Client: The target is a 2'-5' RNA ligase superfamily protein, with this sequence: MKPVENPQPSVVRLFPDYGDTVLWLNLPIDYELTGLPGDLVDELRAWELSYYASLTPEIKWKSAALATRFTEEGNRLAQRVADELGPGFEIEFRSYEEGVPTRRFRGIAAANATAVAAFTALVTESRDERLRISDAVASSGQGGITGWYAYAPRSGSVFESPPAGQE

The starting minibinder is: SLDLTGWKEYEFELDGHTNIAYRNEDGDVYITIIDDNTNEIVFEALMKNATEKSFLQLIKQVRDDGQPEVIVEGLEQFYEILFLQ

Modelled complex:
């Protein structure tokens, strides 16, 4: 009897972008919802603050060495998060350092069942929201939609038009 | 499922990805970007009555999200095809 097929992992993205967290699905993930260890959360927060401190007011790296340190710390933290979540999740880190390709990190075995349950619920909620949007668009495919939506399956990111009156 | 009967089709290849867009007479646009190695959709969009402004808003959100450059470049080429000719 063959084992159950290994499903494609859920992708969590790691990057600082003024969301009070560096962990993202289609929306920023509040650290209080993650079940991640407090010391890891503290390191993620410190990494975010160090990124902002590494930029000029024109949003340029103060030095190439700071960009390299950002990448190295991001890689380390991405692997730490991946180790907590195990092989059902993949942490995607696209460094802001020029010329550095996007990297993906995966743990061998989940070290943190609480975090696995929390992230599974968040992924399910994100997936359900996408399905609701897709169903609404399909139901109004005869010209009934207002605006636009888009979806990137590999990251789980959903994009949609601003509300009416916002441009 | 979306009925694309009668929509005009636009297609090009970019960096191992097939970029397809459809546009109807009302200006609605449907876009898919497919990874040629896996045959999986990596980006999908539906825009009612797409305008130059709404298309640029889409590109900006996708770029600001940090999506792969091949997706952004595909959308930029569709912007030129659909609005700048």
């Amino acid at each position: 009897m063959k084992p159950v097929e290994n499903p494609q992992p859920s992708v969590v993205r790691l990057f600082p972008d003024y969301g009070d967290t560096v962990l993202w699905l289609n929306l920023p993930i509040d650290y209080e919802l993650t079940g991640l260890p407090g010391d890891l959360v503290d390191e993620l927060r410190a990494w975010e603050l160090s990124y902002y401190a590494s930029l000029t007011p024109e949003i340029k790296w103060k030095s190439a060495a700071l960009a390299t340190r950002f990448t190295e710390e991001g890689n380390r933290l991405a692997q730490r998060v991946a180790d907590e979540l195990g092989p059902g999740f993949e942490i995607e880190f696209r460094s802001y350092e020029e010329g550095v390709p996007t990297r993906r990190f995966r743990g061998i075995a989940a070290a943190n069942a609480t975090a696995v349950a929390a992230f599974t619920a968040l992924v399910t909620e994100s997936r359900d929201e996408r399905l609701r949007i897709s169903d609404a668009v399909a139901s109004s495919g005869q010209g009934g939609i207002t605006g636009w939506y888009a979806y990137a399956p590999r990251s789980g990111s959903v994009f949609e038009s601003p509300p009416a009156g916002q441009e | 499922s979306l009925d694309l009967t009668g929509w005009k089709e636009y297609e090009f290849e970019l960096d191992g990805h097939t970029n397809i867009a459809y546009r109807n007479e009302d200006g609605d646009v449907y876009i898919t970007i497919i990874d040629d190695n896996t045959n999986e959709i990596v980006f999908e969009a539906l825009m009612k009555n797409a305008t130059e402004k709404s298309f640029l808003q889409l590109i900006k959100q996708v770029r600001d999200d940090g999506q792969p450059e091949v997706i952004v470049e595909g959308l930029e080429q569709f912007y030129e095809i659909l609005f700048l000719q």

Consultant: All the structures and binding outcomes here are predictions, with no measurements behind them.

Client: What happens on mutating the binder's leucine 46 to methionine?

Consultant: Predicted affinity is higher, so the mutation is kept. On the binder's fourth strand, Leu46 packs against the target's Val137 and Tyr149. Methionine keeps the backbone hydrogen bond to Tyr149 and lies against the target's Val137, Ala138 and Gly141. The binder shifts, bringing its Leu2 to target Ala138 and its Glu44 to target Ser134. A flexible, unbranched chain may follow this surface better.

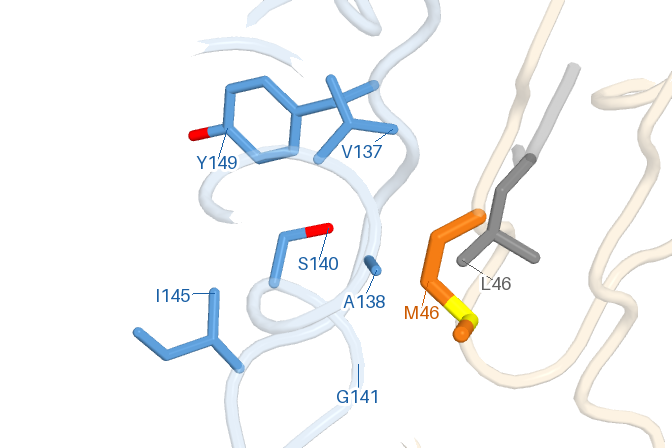
Leucine 46 to methionine, with the old side chain gray, the new one orange, and target residues including Val137, Ala138, Gly141 and Tyr149 blue. Only one of the repeated predictions is pictured each time, with dashes for its possible hydrogen bonds; the text follows the consensus of the predictions, so the two can differ.

Client: And methionine 46 to phenylalanine?

Consultant: That is expected to hurt, so methionine stays. The ring still meets the target's Val137 and Gly141 but trades Ala138 for Ser140, and the new contacts of binder Leu2 and Glu44 disappear. Shape seems to matter here beyond simple hydrophobicity.

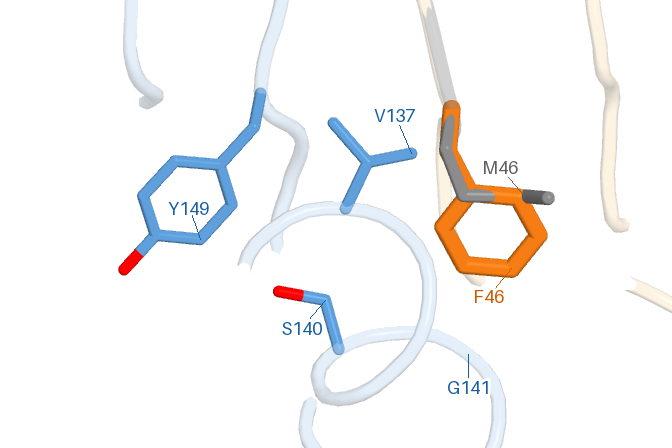
Methionine 46 to phenylalanine, overlaid in the new pose near target Val137, Ser140 and Gly141.

Client: What about lysine 48 to glutamine, further along that strand?

Consultant: By the model, this design is less likely to bind than the best design so far. Lysine hydrogen-bonds to the target backbone at Gly141 and Gly143 and rests against Ile145 and Thr146. Glutamine holds on to Gly141 and the backbone pairing with target Gly147 but loses the rest. Being shorter and neutral, it may engage this target loop less well.

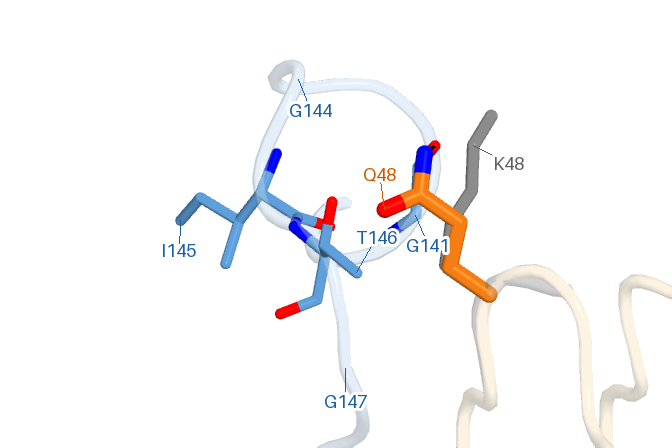
Lysine 48 to glutamine, overlaid in the new pose near target Gly141, Ile145, Thr146 and Gly147.

Client: How does glutamate 44 to methionine fare together with aspartate 65 to tyrosine?

Consultant: The pair is predicted to be very damaging, and the binder can no longer be placed reliably. Its strand residue Glu44 normally hydrogen-bonds to target Ser134, while Asp65, in its first helix, bonds to target Ser157 and touches Phe159. Losing the carboxylates that suit these serines could matter, but neither mutation can be blamed alone.

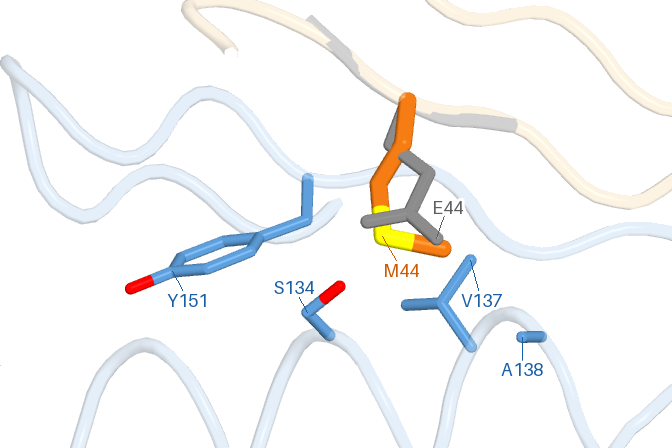
Glutamate 44 to methionine, placed on the earlier pose near target Ser134, Val137 and Tyr151.

Client: What does valine 42 to methionine do?

Consultant: It is predicted to be tolerated, without a gain, so valine stays. Either side chain on this strand leans on the target's Arg154. With methionine, binder Asp35 and Thr38 lose their hold on that arginine while binder Lys48 gains packing against target Gly141, changes that may offset each other.

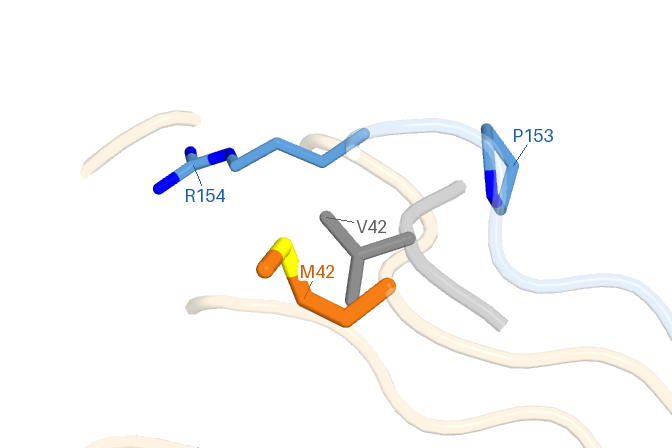
Valine 42 to methionine beside target Pro153 and Arg154.

Client: And glutamate 40 to arginine?

Consultant: Predicted affinity is much lower. Glu40, in a binder loop, forms a salt bridge with the target's Arg154, whereas the arginine design has no dependable binding arrangement. Repulsion between the positive charges is a plausible cause.

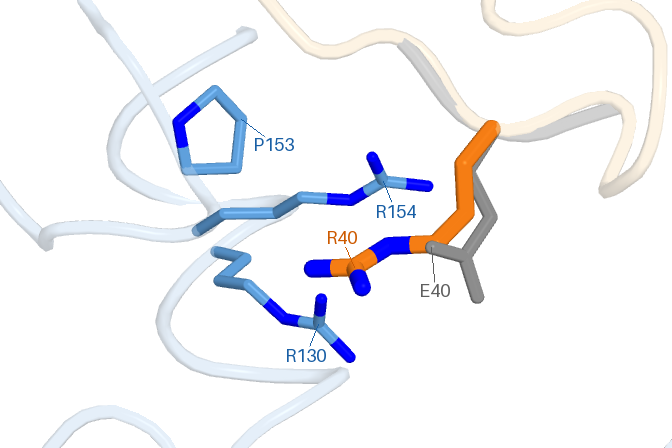
Glutamate 40 to arginine, placed on the earlier pose near target Arg130, Pro153 and Arg154.

Client: What comes of lysine 48 to valine?

Consultant: It is expected to hurt. The backbone bond to target Gly147 survives, but valine sits against target Val137 and gives up lysine's other loop contacts. The binder moves, and its Leu2 and Glu44 part from target Ala138 and Ser134. As with glutamine, lost reach or charge may be responsible.

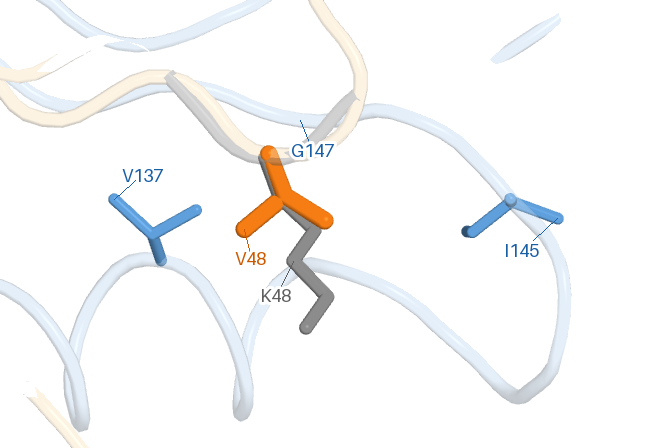
Lysine 48 to valine, overlaid in the new pose near target Val137, Ile145 and Gly147.

Client: How about glutamate 40 to asparagine?

Consultant: This is predicted to be advantageous, and Asn40 joins Met46 in the best design so far. The binder repositions, exchanging Glu40's salt bridge to target Arg154 for hydrogen bonds to the target's Asp17, Arg94 and Tyr96, with packing against Phe15 and Asp17. A neutral amide both donates and accepts hydrogen bonds, which probably suits this patch of mixed charge. Binder Asn37 also reaches target Ile59, and the backbone of binder Thr38 bonds to Arg94, although binder Asp35 ends up near the like-charged Asp17.

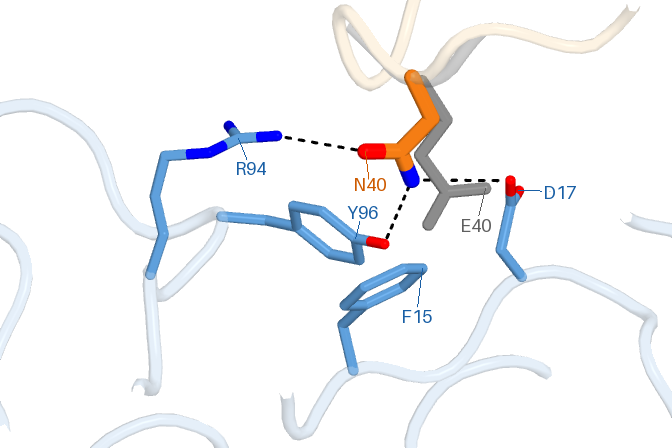
Glutamate 40 to asparagine, overlaid in the new pose near target Phe15, Asp17, Arg94 and Tyr96.

Client: In the binder's first helix, what about glutamine 61 to glutamate?

Consultant: The model makes that design far less likely to bind. Both residues lie against the target's Trp148, but only glutamine hydrogen-bonds to the backbone of target Glu160. Its amide probably acts as a donor, which a charged glutamate cannot do.

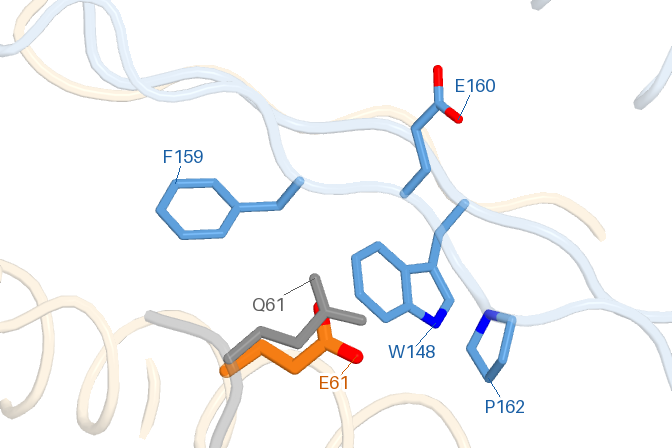
Glutamine 61 to glutamate beside target Trp148, Phe159 and Glu160.

Client: And glutamine 61 to alanine?

Consultant: That too is predicted to be very damaging. Alanine loses the bond to target Glu160 and only grazes Trp148 and Phe159, and binder residues 37, 38 and 40 shed contacts as well. Since a neutral replacement also suffers, the missing amide is a likelier common cause than added charge.

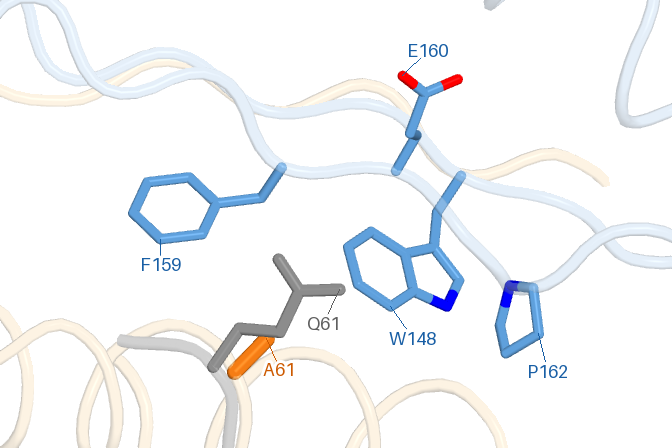
Glutamine 61 to alanine beside target Trp148, Phe159 and Glu160.

Client: What is the effect of the binder's aspartate 15 to glutamate?

Consultant: Predicted affinity is lower. Neither residue at this loop position makes lasting contact with the target. Elsewhere, binder Asn40 gains a hydrogen bond to target Arg13 and stops packing against Asp17, but the contacts do not clearly explain the result.

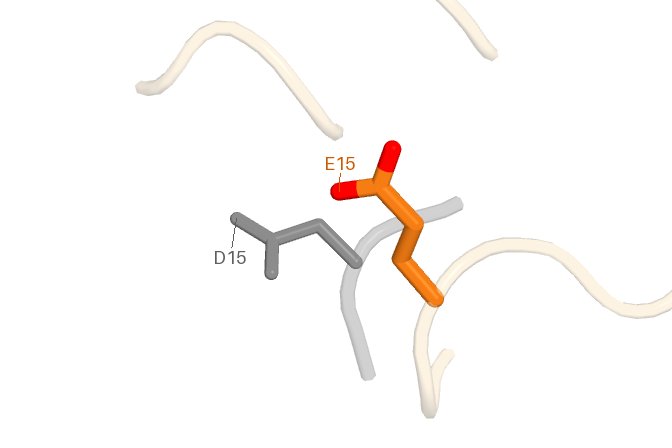
Aspartate 15 to glutamate, with no target residue near enough to draw.

Client: Suppose glutamate 44 to leucine is combined with lysine 48 to tyrosine?

Consultant: Together they are expected to hurt badly. Both positions keep their strand pairing, but leucine lacks the additional hydrogen bond that Glu44 now makes to target Tyr151. Tyr48 rests on target Tyr149, giving up lysine's current contacts with Val137 and Thr146. Binder Asn37 and Asn40 also let go of target Ile59 and Asp17. Each mutation's share is unknown.

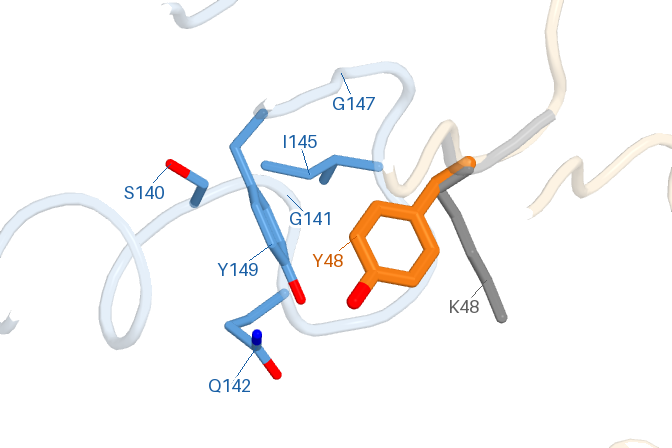
Lysine 48 to tyrosine, overlaid in the new pose near target Gly141, Ile145, Gly147 and Tyr149.

Client: What about phenylalanine 43 to valine?

Consultant: Predicted affinity is far lower. From the binder's fourth strand, Phe43 packs against the target's Ala150 and Phe159. With valine no convincing complex emerges, perhaps because so short a side chain cannot fill the ring's space.

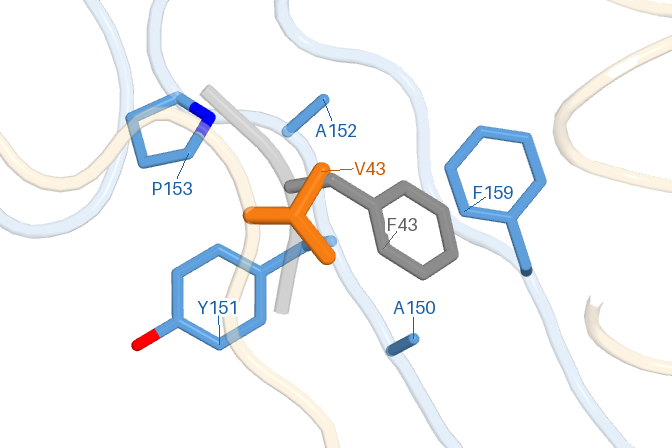
Phenylalanine 43 to valine near target Ala150, Ala152 and Phe159.

Client: And asparagine 40 to glutamate with asparagine 49 to arginine?

Consultant: This design is much less likely to bind, by the model. The binder shifts, and its Glu40 returns to target Arg154, abandoning the network around Asp17, Arg94 and Tyr96. At binder loop position 49, packing against target Thr146 replaces a backbone hydrogen bond to it. The earlier comparison at position 40 suggests the reversal contributes, but arginine's effect is not isolated.

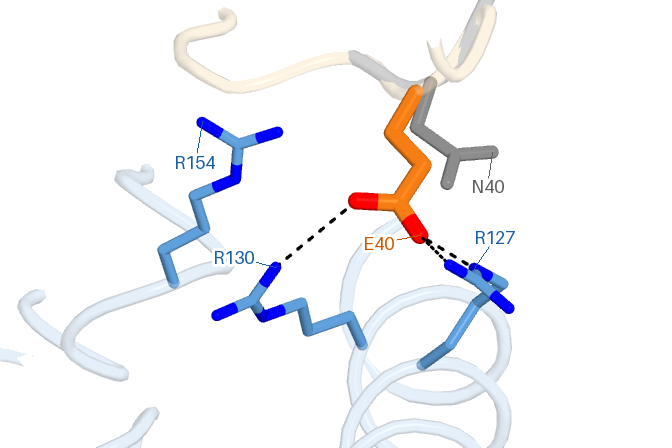
Asparagine 40 to glutamate, overlaid in the new pose near target Arg127, Arg130 and Arg154.

Client: How does phenylalanine 43 to tyrosine fare?

Consultant: It is predicted to be severely damaging, leaving the binder's placement uncertain. Tyrosine adds only a hydroxyl, so the site by target Ala150 and Phe159 may lack room or a polar partner for it. Taken with valine, this suggests a close, nonpolar fit.

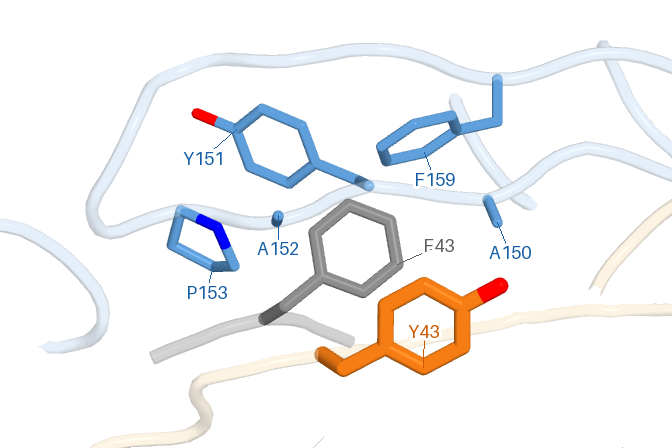
Phenylalanine 43 to tyrosine near target Ala150, Ala152 and Phe159.

Client: What does asparagine 37 to phenylalanine do?

Consultant: It is expected to help, and it is carried forward. Asparagine in this binder loop touches only the target's Ile59, whereas phenylalanine also nestles against Tyr51, Leu55, Trp61 and Tyr96. That aromatic and aliphatic patch probably rewards a large nonpolar ring that shields it from water.

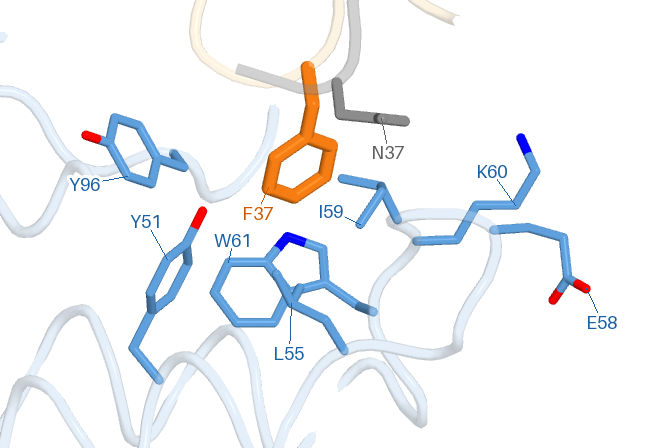
Asparagine 37 to phenylalanine among target Tyr51, Leu55, Ile59, Trp61 and Tyr96.

Client: What about glutamate 52 to lysine with serine 54 to alanine?

Consultant: Predicted affinity is higher, so both helix mutations enter the best design so far. Ser54 only brushes the target's Trp148, while alanine settles against target Thr146, and binder Lys48 picks up packing against target Val137. Position 52 has no persistent target contact either way. Better local packing or a longer-range charge effect could contribute, but the two cannot be separated.

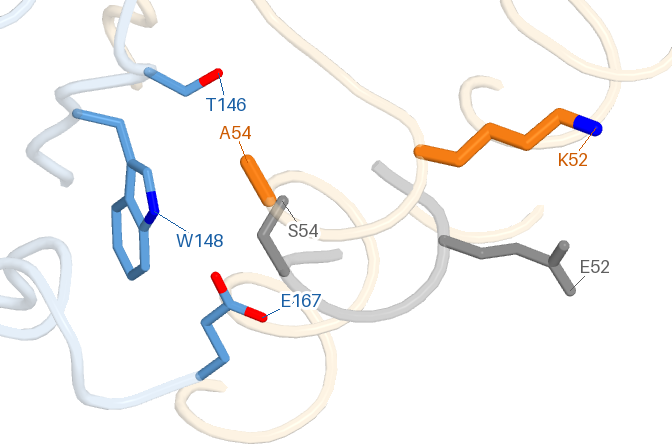
Serine 54 to alanine and glutamate 52 to lysine, with target Thr146, Trp148 and Glu167.

Client: And phenylalanine 37 to asparagine in that design?

Consultant: The reversal is expected to hurt greatly. Asparagine retains only target Ile59 from the hydrophobic patch, and binder Met46 moves its packing from target Tyr149 to Val137. This supports the ring's importance, and Phe37 stays.

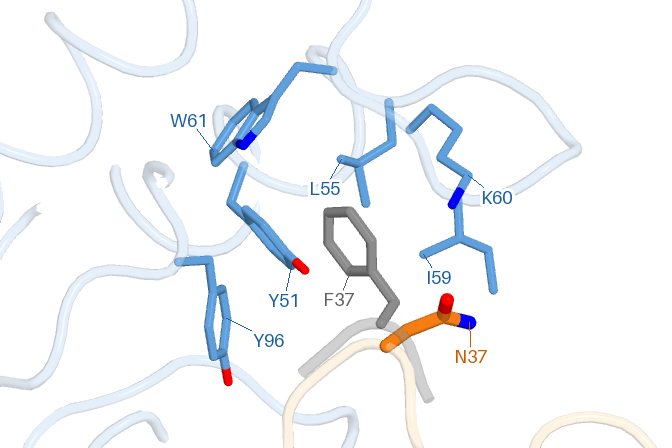
Phenylalanine 37 to asparagine among target Tyr51, Leu55, Ile59, Trp61 and Tyr96.

Client: Which design is best overall?

Consultant: The one combining leucine 46 to methionine, glutamate 40 to asparagine, asparagine 37 to phenylalanine, glutamate 52 to lysine and serine 54 to alanine. Its predicted affinity is far higher than the starting design's, and its interface is modelled with confidence.

Its sequence is: SLDLTGWKEYEFELDGHTNIAYRNEDGDVYITIIDDFTNNIVFEAMMKNATKKAFLQLIKQVRDDGQPEVIVEGLEQFYEILFLQ

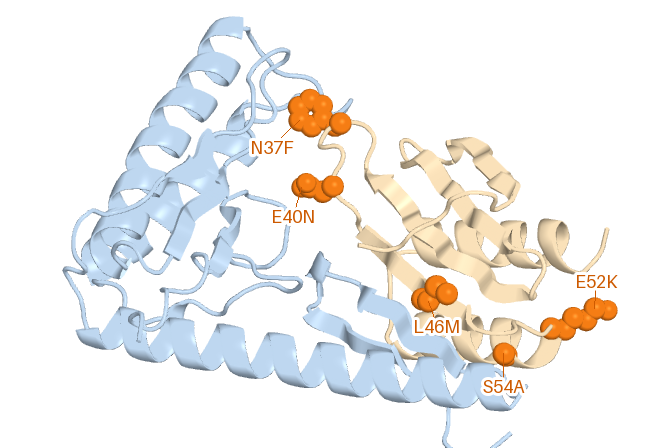
The whole final complex, with the target pale blue, the binder pale orange and the side chains that differ from the start as orange spheres.

Client: So what does this target want from a binder?

Consultant: The predictions favor a binder strand whose residues 44, 46 and 48 pair with the target backbone at Tyr151, Tyr149 and Gly147. Along it they prefer phenylalanine at 43, flexible methionine at 46 and long, charged lysine at 48. The binder's helix covers target Trp148 and Phe159, with a glutamine amide at 61 reaching the backbone of target Glu160, and binder Lys52 and Ala54 are favored as a pair. In the binder's loop, they favor an aromatic ring at 37 for the hydrophobic patch around target Trp61, and a neutral amide at 40 for target Asp17, Arg94 and Tyr96.

On the binder, the predictions argue against shrinking Phe43 or adding a hydroxyl to it, removing the amide at 61, shortening Lys48, or placing phenylalanine at 46 or a charge at 40. Replacing Glu44 or Asp65 also looks risky, though that evidence comes only from paired mutations.